Designing an antibody Fv against a Lapidilactobacillus OsmC family protein

The surface this antibody covers is a largely helical patch on an OsmC family protein from Lapidilactobacillus. It mixes leucines and alanines with asparagines and charged side chains, among them a lysine and two arginines.

The target sequence is: METLTFNQTANGLQNTQTETWTFKRGVGYAPVQALVSATAVCESYVYQEILTNSKINYTFEKTVVSYEREETGHVNPIKSMSVTFYLKGVPAEKQGLATRALRLVQANCPVSQSLNPNIQISETIIFDD

The starting Fv is: VH: EVQLVESGGGLVQPGGSLRLSCAASGFTFSDYFMVWVRQAPGKGLEWVAFILQPPGFAYYADTMKGRFTISRDNSKNTLYLQMNSLRAEDTAVYYCTREDPVTGIFDVWGQGTLVTVSS VL: DIQMTQSPSSLSASVGDRVTITCSASSSINYLYWYQQKPGKSPKPWIYRTSNLHSGVPSRFSGSGSGTDFTLTISSLQPEDFATYYCQHNGKVHITFGQGTKVEIK

Backbone model:
């Protein structure tokens, strides 16, 4: 299991574990990490759009994505991803609705919809007040 | 008291159109996913569509996609189902229901409105 | 879409019997929901999130299961329990119901 973290900054969601936009291991993204990163960030944007259009107040803190690869053979494609959104400031009476709205994320995310459907993707939220 | 009341059902010819309404009262309508579920005579429950907020975030069962449109007017506390290109197999009682945002269960149901599609 | 298959489609039982209804999902799900429906009436919420009884549901009802296999159990069937029971999955954008299990008096 490998994990990537994207902190919300003034410049958008930024990966804390890479130095540059390059596709070179140790300097920037490995190809698998780039795929996982695109998925997590797309889902983060989609979820924020859902919350904003639903008039749910929030402050977006970060996204954490963990992923596993198939262990059989030597190609080892992605098996699963677990995307966790960390939010602050969601009113208690809206937290149920925000949680139920997570199921809308994949259907509205072009990146998630472009992946092999055998890849298991799950979304969770943590209200980090 | 929380209530959902459907209306607009009736007899319609194949290829026709019908618009169902569901009047909601006794709760904050905009805080809930709203849902249409139908039941053909003597058959089981079949999900039709749900909607979170206008104008977007509406989802449909595959057999209804392109023919049915779910919408809501939060200022009138009303849910709608526009049904076009109706077929005999669309004959059913149509229920309006809401999804409890804490538990996820469809907790309040209307009485249903009957749609009959026949010549 | 996740298909929900209930078994049996119908059953006959006597008052006092233990009744078990199964619901199988075509792929793993986190939570399952149950509804009760009597003839001529709207469905009622019954069990949410696999094992939690909705308000007003008698304690003789219980739900259990995980993954793809789930059950609803009535420990001692009562006359008011004659109904059709539907399982349901709503964890994705496409919502699915099982075909229903009709419980009749013997």
């Amino acid at each position: 299991m490998e994990t990537l973290t994207f902190n919300q900054t003034a410049n958008g969601l930024q990966n804390t574990q890479t130095e540059t936009w390059t596709f070179k291991r140790g300097v920037g993204y490995a190809p698998v990490q780039a795929l996982v990163s695109a998925t997590a960030v797309c889902e983060s944007y989609v979820y924020q759009e859902i919350l904003t259009n639903s008039k749910i107040n929030y402050t977006f803190e970060k996204t954490v994505v963990s992923y596993e690869r198939e262990e059989t053979g030597h190609v080892n494609p992605i098996k699963s991803m677990s995307v966790t959104f960390y939010l602050k400031g969601v009113p208690a009476e809206k937290q149920g609705l925000a949680t139920r709205a997570l199921r809308l994320v994949q259907a509205n995310c072009p990146v998630s919809q472009s992946l092999n459907p055998n890849i298991q993707i799950s979304e969770t939220i943590i209200f980090d007040d | 008291e929380v209530q959902l009341v459907e209306s607009g059902g009736g007899l319609v010819q194949p290829g026709g159109s019908l618009r169902l309404s569901c009047a909601a009262s006794g709760f904050t309508f905009s805080d809930y996913f709203m849902v249409w579920v139908r039941q053909a005579p003597g058959k089981g429950l079949e999900w039709v569509a749900f909607i979170l907020q206008p104008p977007g975030f509406a989802y449909y069962a595959d057999t209804m996609k392109g023919r049915f449109t779910i919408s809501r007017d939060n200022s009138k506390n009303t849910l709608y189902l526009q049904m076009n290109s109706l077929r005999a197999e669309d004959t059913a009682v149509y229920y309006c229901t809401r999804e409890d945002p804490v538990t996820g269960i469809f907790d309040v149901w209307g009485q249903g409105t009957l749609v009959t599609v026949s010549s | 879409d996740i298909q929900m298959t209930q078994s049996p489609s119908s059953l006959s039982a006597s008052v006092g019997d233990r009744v078990t209804i199964t619901c199988s999902a075509s792929s793993s799900i986190n939570y399952l929901y149950w509804y009760q429906q009597k003839p001529g009436k709207s469905p009622k919420p019954w069990i949410y999130r696999t094992s939690n009884l909705h308000s007003g549901v008698p304690s003789r009802f219980s739900g259990s299961g995980s993954g793809t296999d789930f059950t609803l159990t009535i420990s001692s069937l009562q006359p008011e329990d004659f109904a059709t029971y539907y399982c349901q999955h709503n964890g994705k954008v496409h919502i699915t119901f099982g075909q229903g299990t009709k419980v009749e008096i013997k």

All structures and binding effects here are computed, and none is measured at the bench. Antibody residues carry a VH or VL prefix and are numbered sequentially along each chain, while residues without a prefix belong to the target. Each step mutates the best design so far and is compared with it.

We begin with VH F50I in CDR-H2, where the phenylalanine rests against target R103 and L104. The variant is predicted to bind far more weakly and is set aside. It cannot be placed reliably on the target, so its contacts are unknown, but a shorter, branched isoleucine probably cannot cover the same surface as the flat ring.

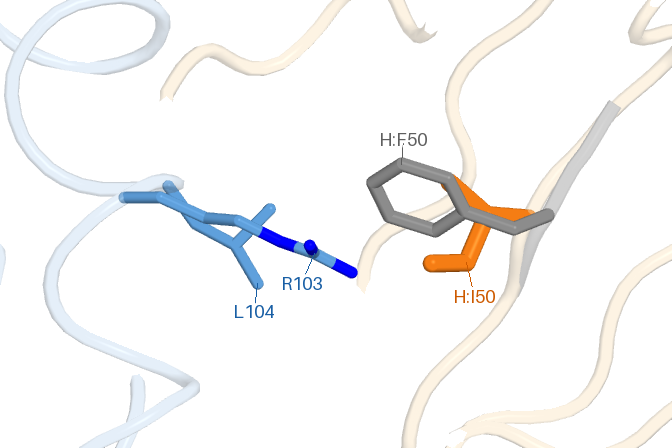
VH F50I beside R103 and L104, with the old side chain in gray, the new one in orange and target residues in blue. These views use one predicted model apiece and draw its polar contacts as dashes; only those that persist from model to model count as bonds in the text.

In the same loop, VH F57S removes a ring that touches I50, N53, L104 and N108. Predicted binding is essentially unchanged, and the starting design stays. The serine only grazes L104, and VH L52 loses its contact with that leucine, but VH G56 gains a backbone hydrogen bond to N108, which may offset the lost packing.

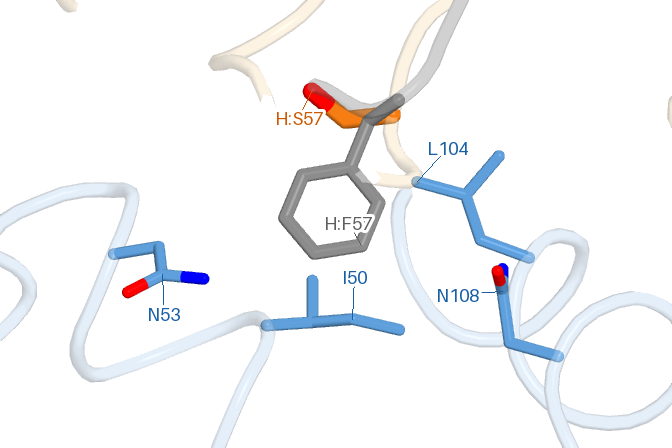
VH F57S with target I50, N53, L104 and N108.

The next step combines VH D31P/Y59W with VL G91A. VH D31 in CDR-H1 forms a salt bridge with K94, VH Y59 in CDR-H2 lies against L104 and A107 and hydrogen-bonds to N108, and VL G91 in CDR-L3 just brushes R103. This combination is predicted to bind much more weakly, with no dependable binding mode. Proline removes a charge and tryptophan a hydroxyl, so either could be costly, but the three effects cannot be separated.

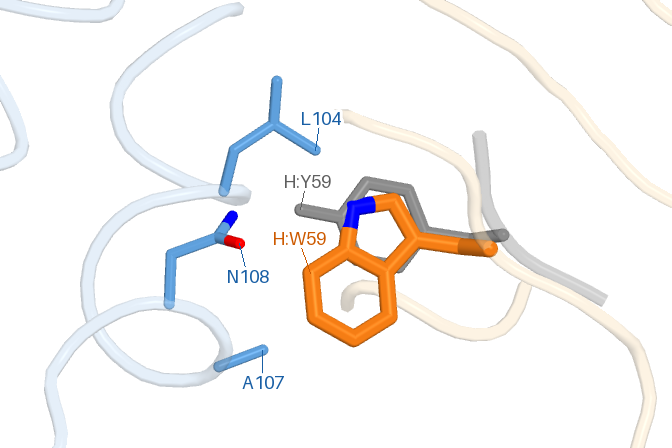
VH Y59W with target L104, A107 and N108.

VH F33Y adds a hydroxyl to a CDR-H1 ring that nestles among L97, R100, A101 and L104. With that addition the Fv is predicted to bind far more weakly. Its position on the target becomes uncertain, and my reading is that this snug, mostly nonpolar site has neither room nor a partner for a hydroxyl.

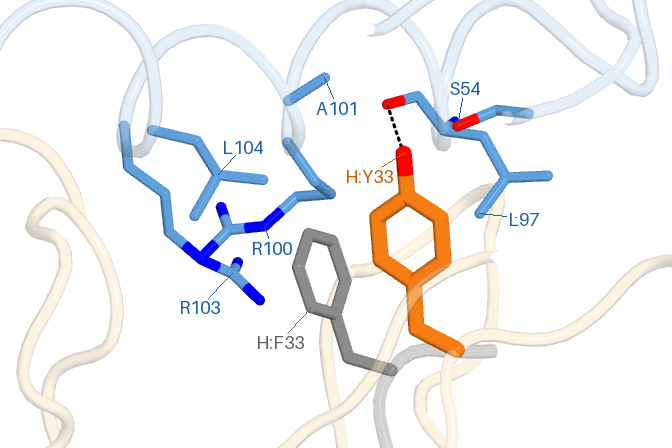
VH F33Y with target S54, L97, R100, A101, R103 and L104.

Over in CDR-L3, VL N90W replaces an asparagine that makes backbone hydrogen bonds with R100 and R103 and a further hydrogen bond to R100. The prediction is for much weaker binding, and no convincing complex emerges. A bulky indole would likely crowd the arginines while giving up the amide's polar interactions.

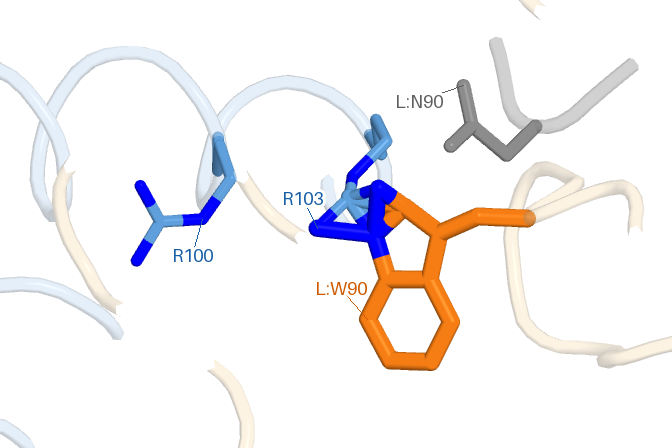
VL N90W with target R100 and R103.

VH F33I returns to the ring among L97, R100, A101 and L104, this time with an aliphatic side chain. This variant is also predicted to bind far more weakly, and its placement is unreliable. Together with the tyrosine result, that suggests the site needs the particular shape of phenylalanine as well as its hydrophobicity.

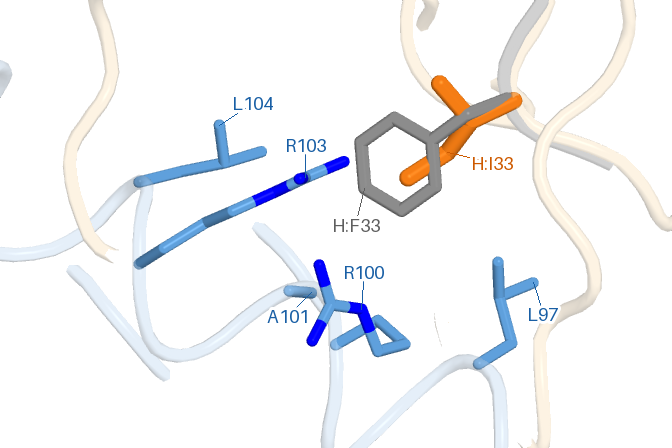
VH F33I, laid onto the earlier design's pose, with target L97, R100, A101, R103 and L104.

In CDR-H3, VH P101D changes a proline that sits against G96 and L97. The mutant is predicted to bind more tightly and becomes the best design so far. The aspartate touches only G96 and makes no salt bridge, so the contacts do not explain the gain. A negative charge near this basic stretch of helix may help, as might a freer loop backbone.

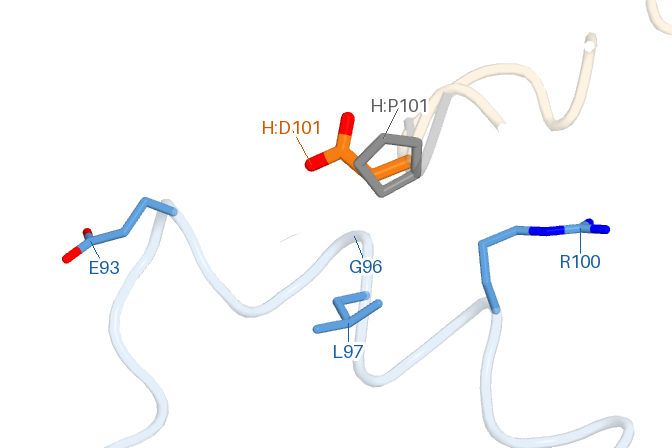
VH P101D with target E93, G96, L97 and R100.

On that background, VL V93G strips a CDR-L3 side chain that leans on L104 and A107. The Fv is predicted to bind much more weakly, and there is no trustworthy complex to inspect. Glycine presumably uncovers the hydrophobic patch and may also loosen the loop.

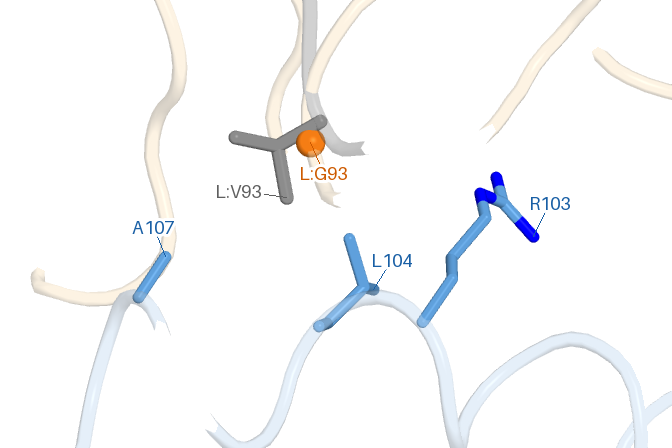
VL V93G with target R103, L104 and A107.

VH G104Y puts a large ring on a CDR-H3 glycine that scarcely reaches R100. The result is predicted to bind more weakly. The tyrosine does settle against R100, while VL N90 loses its backbone hydrogen bond with R103. Perhaps neutral bulk disturbs the polar network around the arginines without offering enough in return.

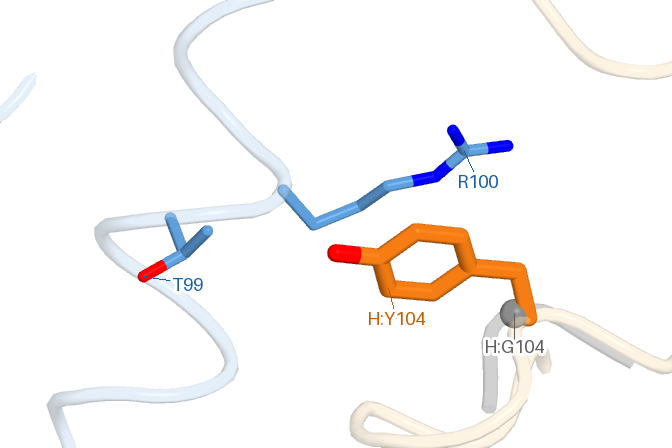
VH G104Y with target T99 and R100.

VH F50W enlarges the CDR-H2 ring that covers R103 and L104. Predicted binding weakens, though by less than it did with isoleucine. The tryptophan keeps R103 but not L104, VH L52 also loses L104, and VL N90 gives up its backbone hydrogen bond with R100. The position seems to suit an aromatic ring, and one of phenylalanine's size best.

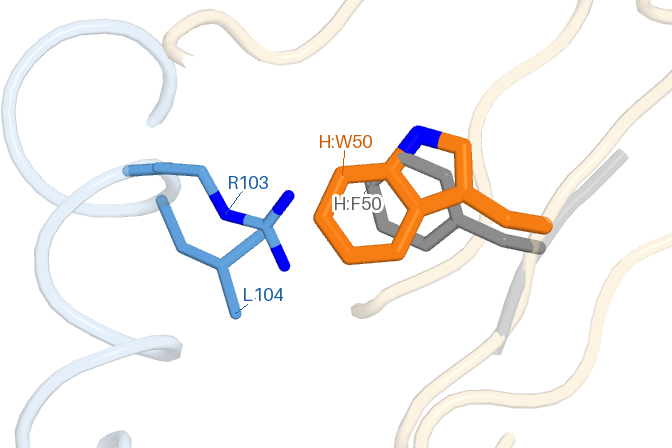
VH F50W with target R103 and L104.

VH D100S/D101P/F106L alters CDR-H3 in three places, including a return to the original proline. Beforehand, VH D100 skims R100, VH D101 touches G96, and VH F106 has no persistent target contact. The triple mutant is predicted to bind far more weakly. The serine still skims R100, the proline regains L97, and the leucine makes no steady contact, while VL N90 loses its backbone hydrogen bond with R100. A change in the loop's internal support is plausible, but no single mutation can be blamed.

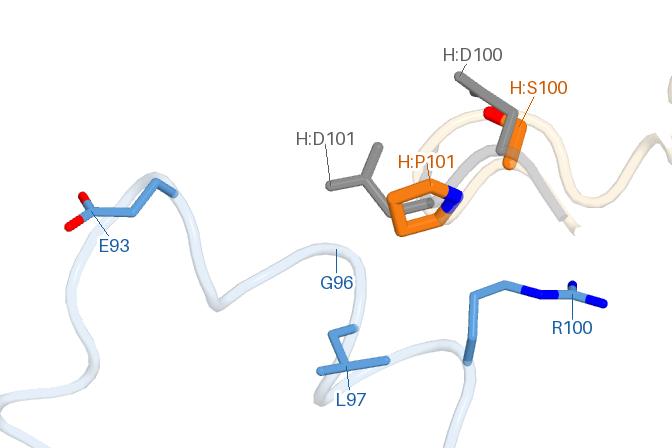
VH D100S/D101P with target E93, G96, L97 and R100.

VH D100E, on its own, lengthens the aspartate that skims R100 by one methylene and keeps its charge. This Fv is predicted to bind much more weakly and has no well-defined position on the target. So marginal a contact hardly explains that, and I suspect the aspartate helps to hold CDR-H3 in shape.

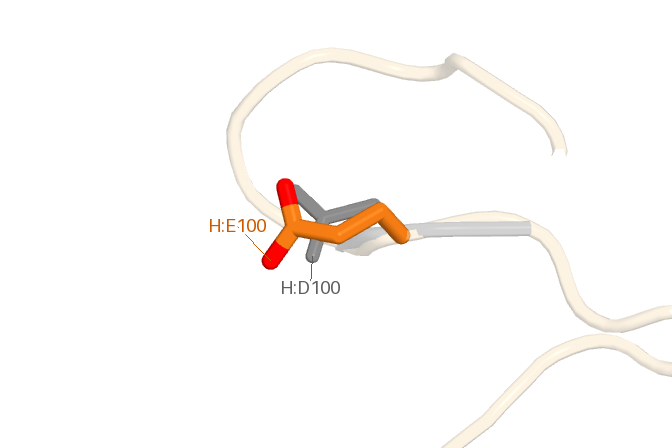
VH D100E, laid onto the earlier design's pose, with no target residue near enough to draw.

Back in CDR-H2, VH G56K gives a long, positively charged side chain to a position that only brushes N108. The variant is predicted to bind more tightly, so the best design so far now carries VH G56K/P101D. The lysine lies along E49 and forms a salt bridge with it. The likely benefit is that it recruits an acidic residue that glycine could not reach.

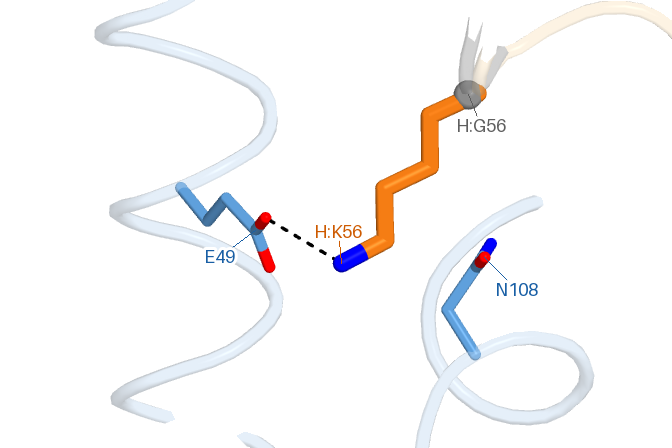
VH G56K with target E49 and N108.

VH F57Y/D101P/G104D spans two loops. At this point VH F57 contacts E49, I50, N53, L104 and N108, VH D101 touches G96, and VH G104 grazes R100. Together the mutations give an Fv predicted to bind more tightly, and all three are carried forward.

VH Y57 rests on I50, N53 and L104 and hydrogen-bonds to N53, the restored proline touches G96, and VH D104 lies against R100 in a salt bridge. Elsewhere, VH S30 gains a hydrogen bond to K94, VH F33 reaches R103, and VH E99 adds close contact with R100. In exchange, VH K56 keeps only its salt bridge to E49, and VL N90 loses its backbone hydrogen bonds with both arginines. The new polar pairings are a plausible source of the gain, and an acid should suit R100 better than the tyrosine tried at VH G104, but the step does not isolate any one mutation.

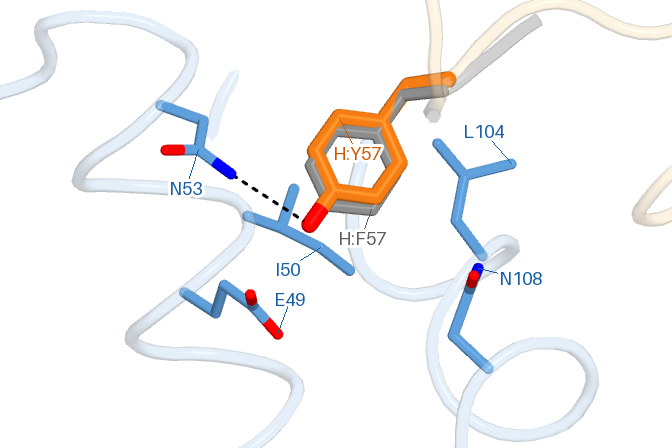
VH F57Y with target E49, I50, N53, L104 and N108.

VH L52P replaces a CDR-H2 leucine that now spans S54, L97 and L104. The proline version is predicted to bind far more weakly. It retains only L104, VH S30 loses its hydrogen bonds with K94, and VH F33 slips off A101. New contacts appear, from VH P54 to N53 and S54 and from VL V93 to A107, but evidently do not compensate. Proline probably reshapes the loop and shifts the neighboring CDR-H1.

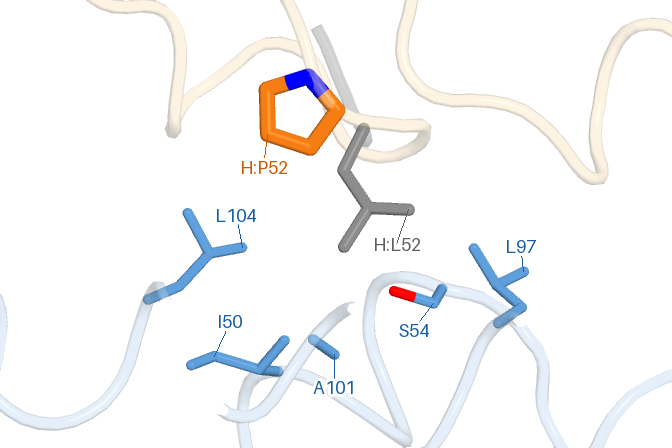
VH L52P with target I50, S54, L97, A101 and L104.

In CDR-L3, VL K92W exchanges a lysine that runs alongside R103 for tryptophan. Much weaker binding is predicted, and the complex cannot be modelled with confidence. A slender, flexible chain may fit beside the arginine where a broad, rigid ring cannot.

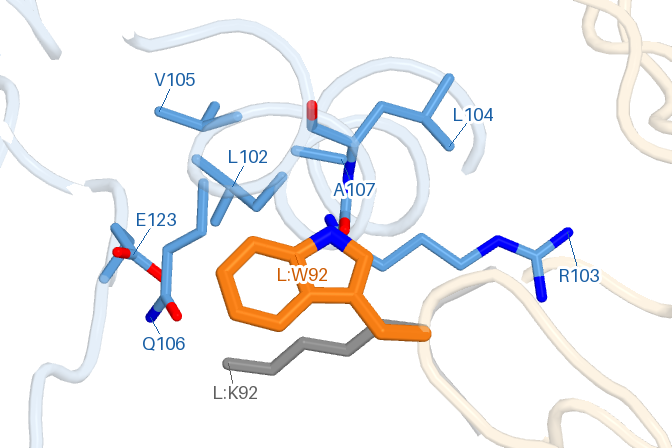
VL K92W, laid onto the earlier design's pose, with target L102 through A107 and E123.

VH D31E extends the CDR-H1 aspartate that pairs with K94. With glutamate, the Fv is predicted to bind far more weakly. The longer side chain touches E93 and K94 but no longer makes the salt bridge, and VH S30 loses its backbone hydrogen bond with K94. The extra methylene seems to carry the charge past its partner and toward an acidic neighbor.

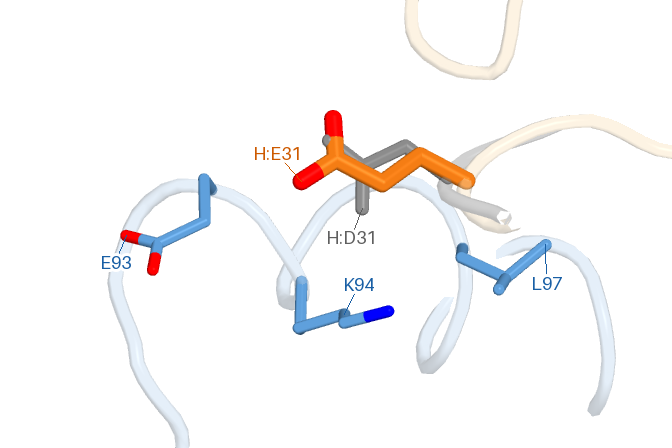
VH D31E with target E93, K94 and L97.

The best design overall is VH G56K/F57Y/G104D, with VH P101 back as it began and VL unchanged. It is predicted to bind far more tightly than the starting Fv, and its interface is modelled with confidence.

Its sequence is: VH: EVQLVESGGGLVQPGGSLRLSCAASGFTFSDYFMVWVRQAPGKGLEWVAFILQPPKYAYYADTMKGRFTISRDNSKNTLYLQMNSLRAEDTAVYYCTREDPVTDIFDVWGQGTLVTVSS VL: DIQMTQSPSSLSASVGDRVTITCSASSSINYLYWYQQKPGKSPKPWIYRTSNLHSGVPSRFSGSGSGTDFTLTISSLQPEDFATYYCQHNGKVHITFGQGTKVEIK

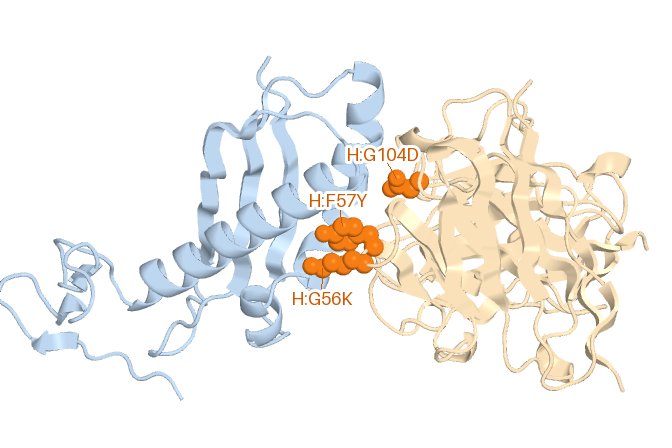
The final complex, with the target in pale blue, the Fv in pale orange and the VH G56K/F57Y/G104D side chains as orange spheres.

What the predictions favor against this target is a closely fitted hydrophobic center surrounded by matched charges. VH F33, VH F50 and VH L52 cover the helical face around L97, A101 and L104, and both phenylalanines are preferred to the larger and smaller replacements tried. VH Y57 and VH Y59 add to the cover on L104 while hydrogen-bonding to N53 and N108, although the first of these positions also tolerates serine in the starting design.

Around that center, the predictions favor acids at VH E99 and VH D104 for R100, with VH E99 also engaging R103, VL N90 hydrogen-bonding to both arginines, and the flexible VL K92 alongside R103. At the edges, VH S30 and the short acid VH D31 hold K94, and VH K56 pairs with E49. They disfavor added aromatic bulk beside the arginines, proline in place of VH L52, glycine in place of VL V93, and glutamate in place of VH D31 or VH D100, where keeping the charge is not enough and side-chain length appears to matter too.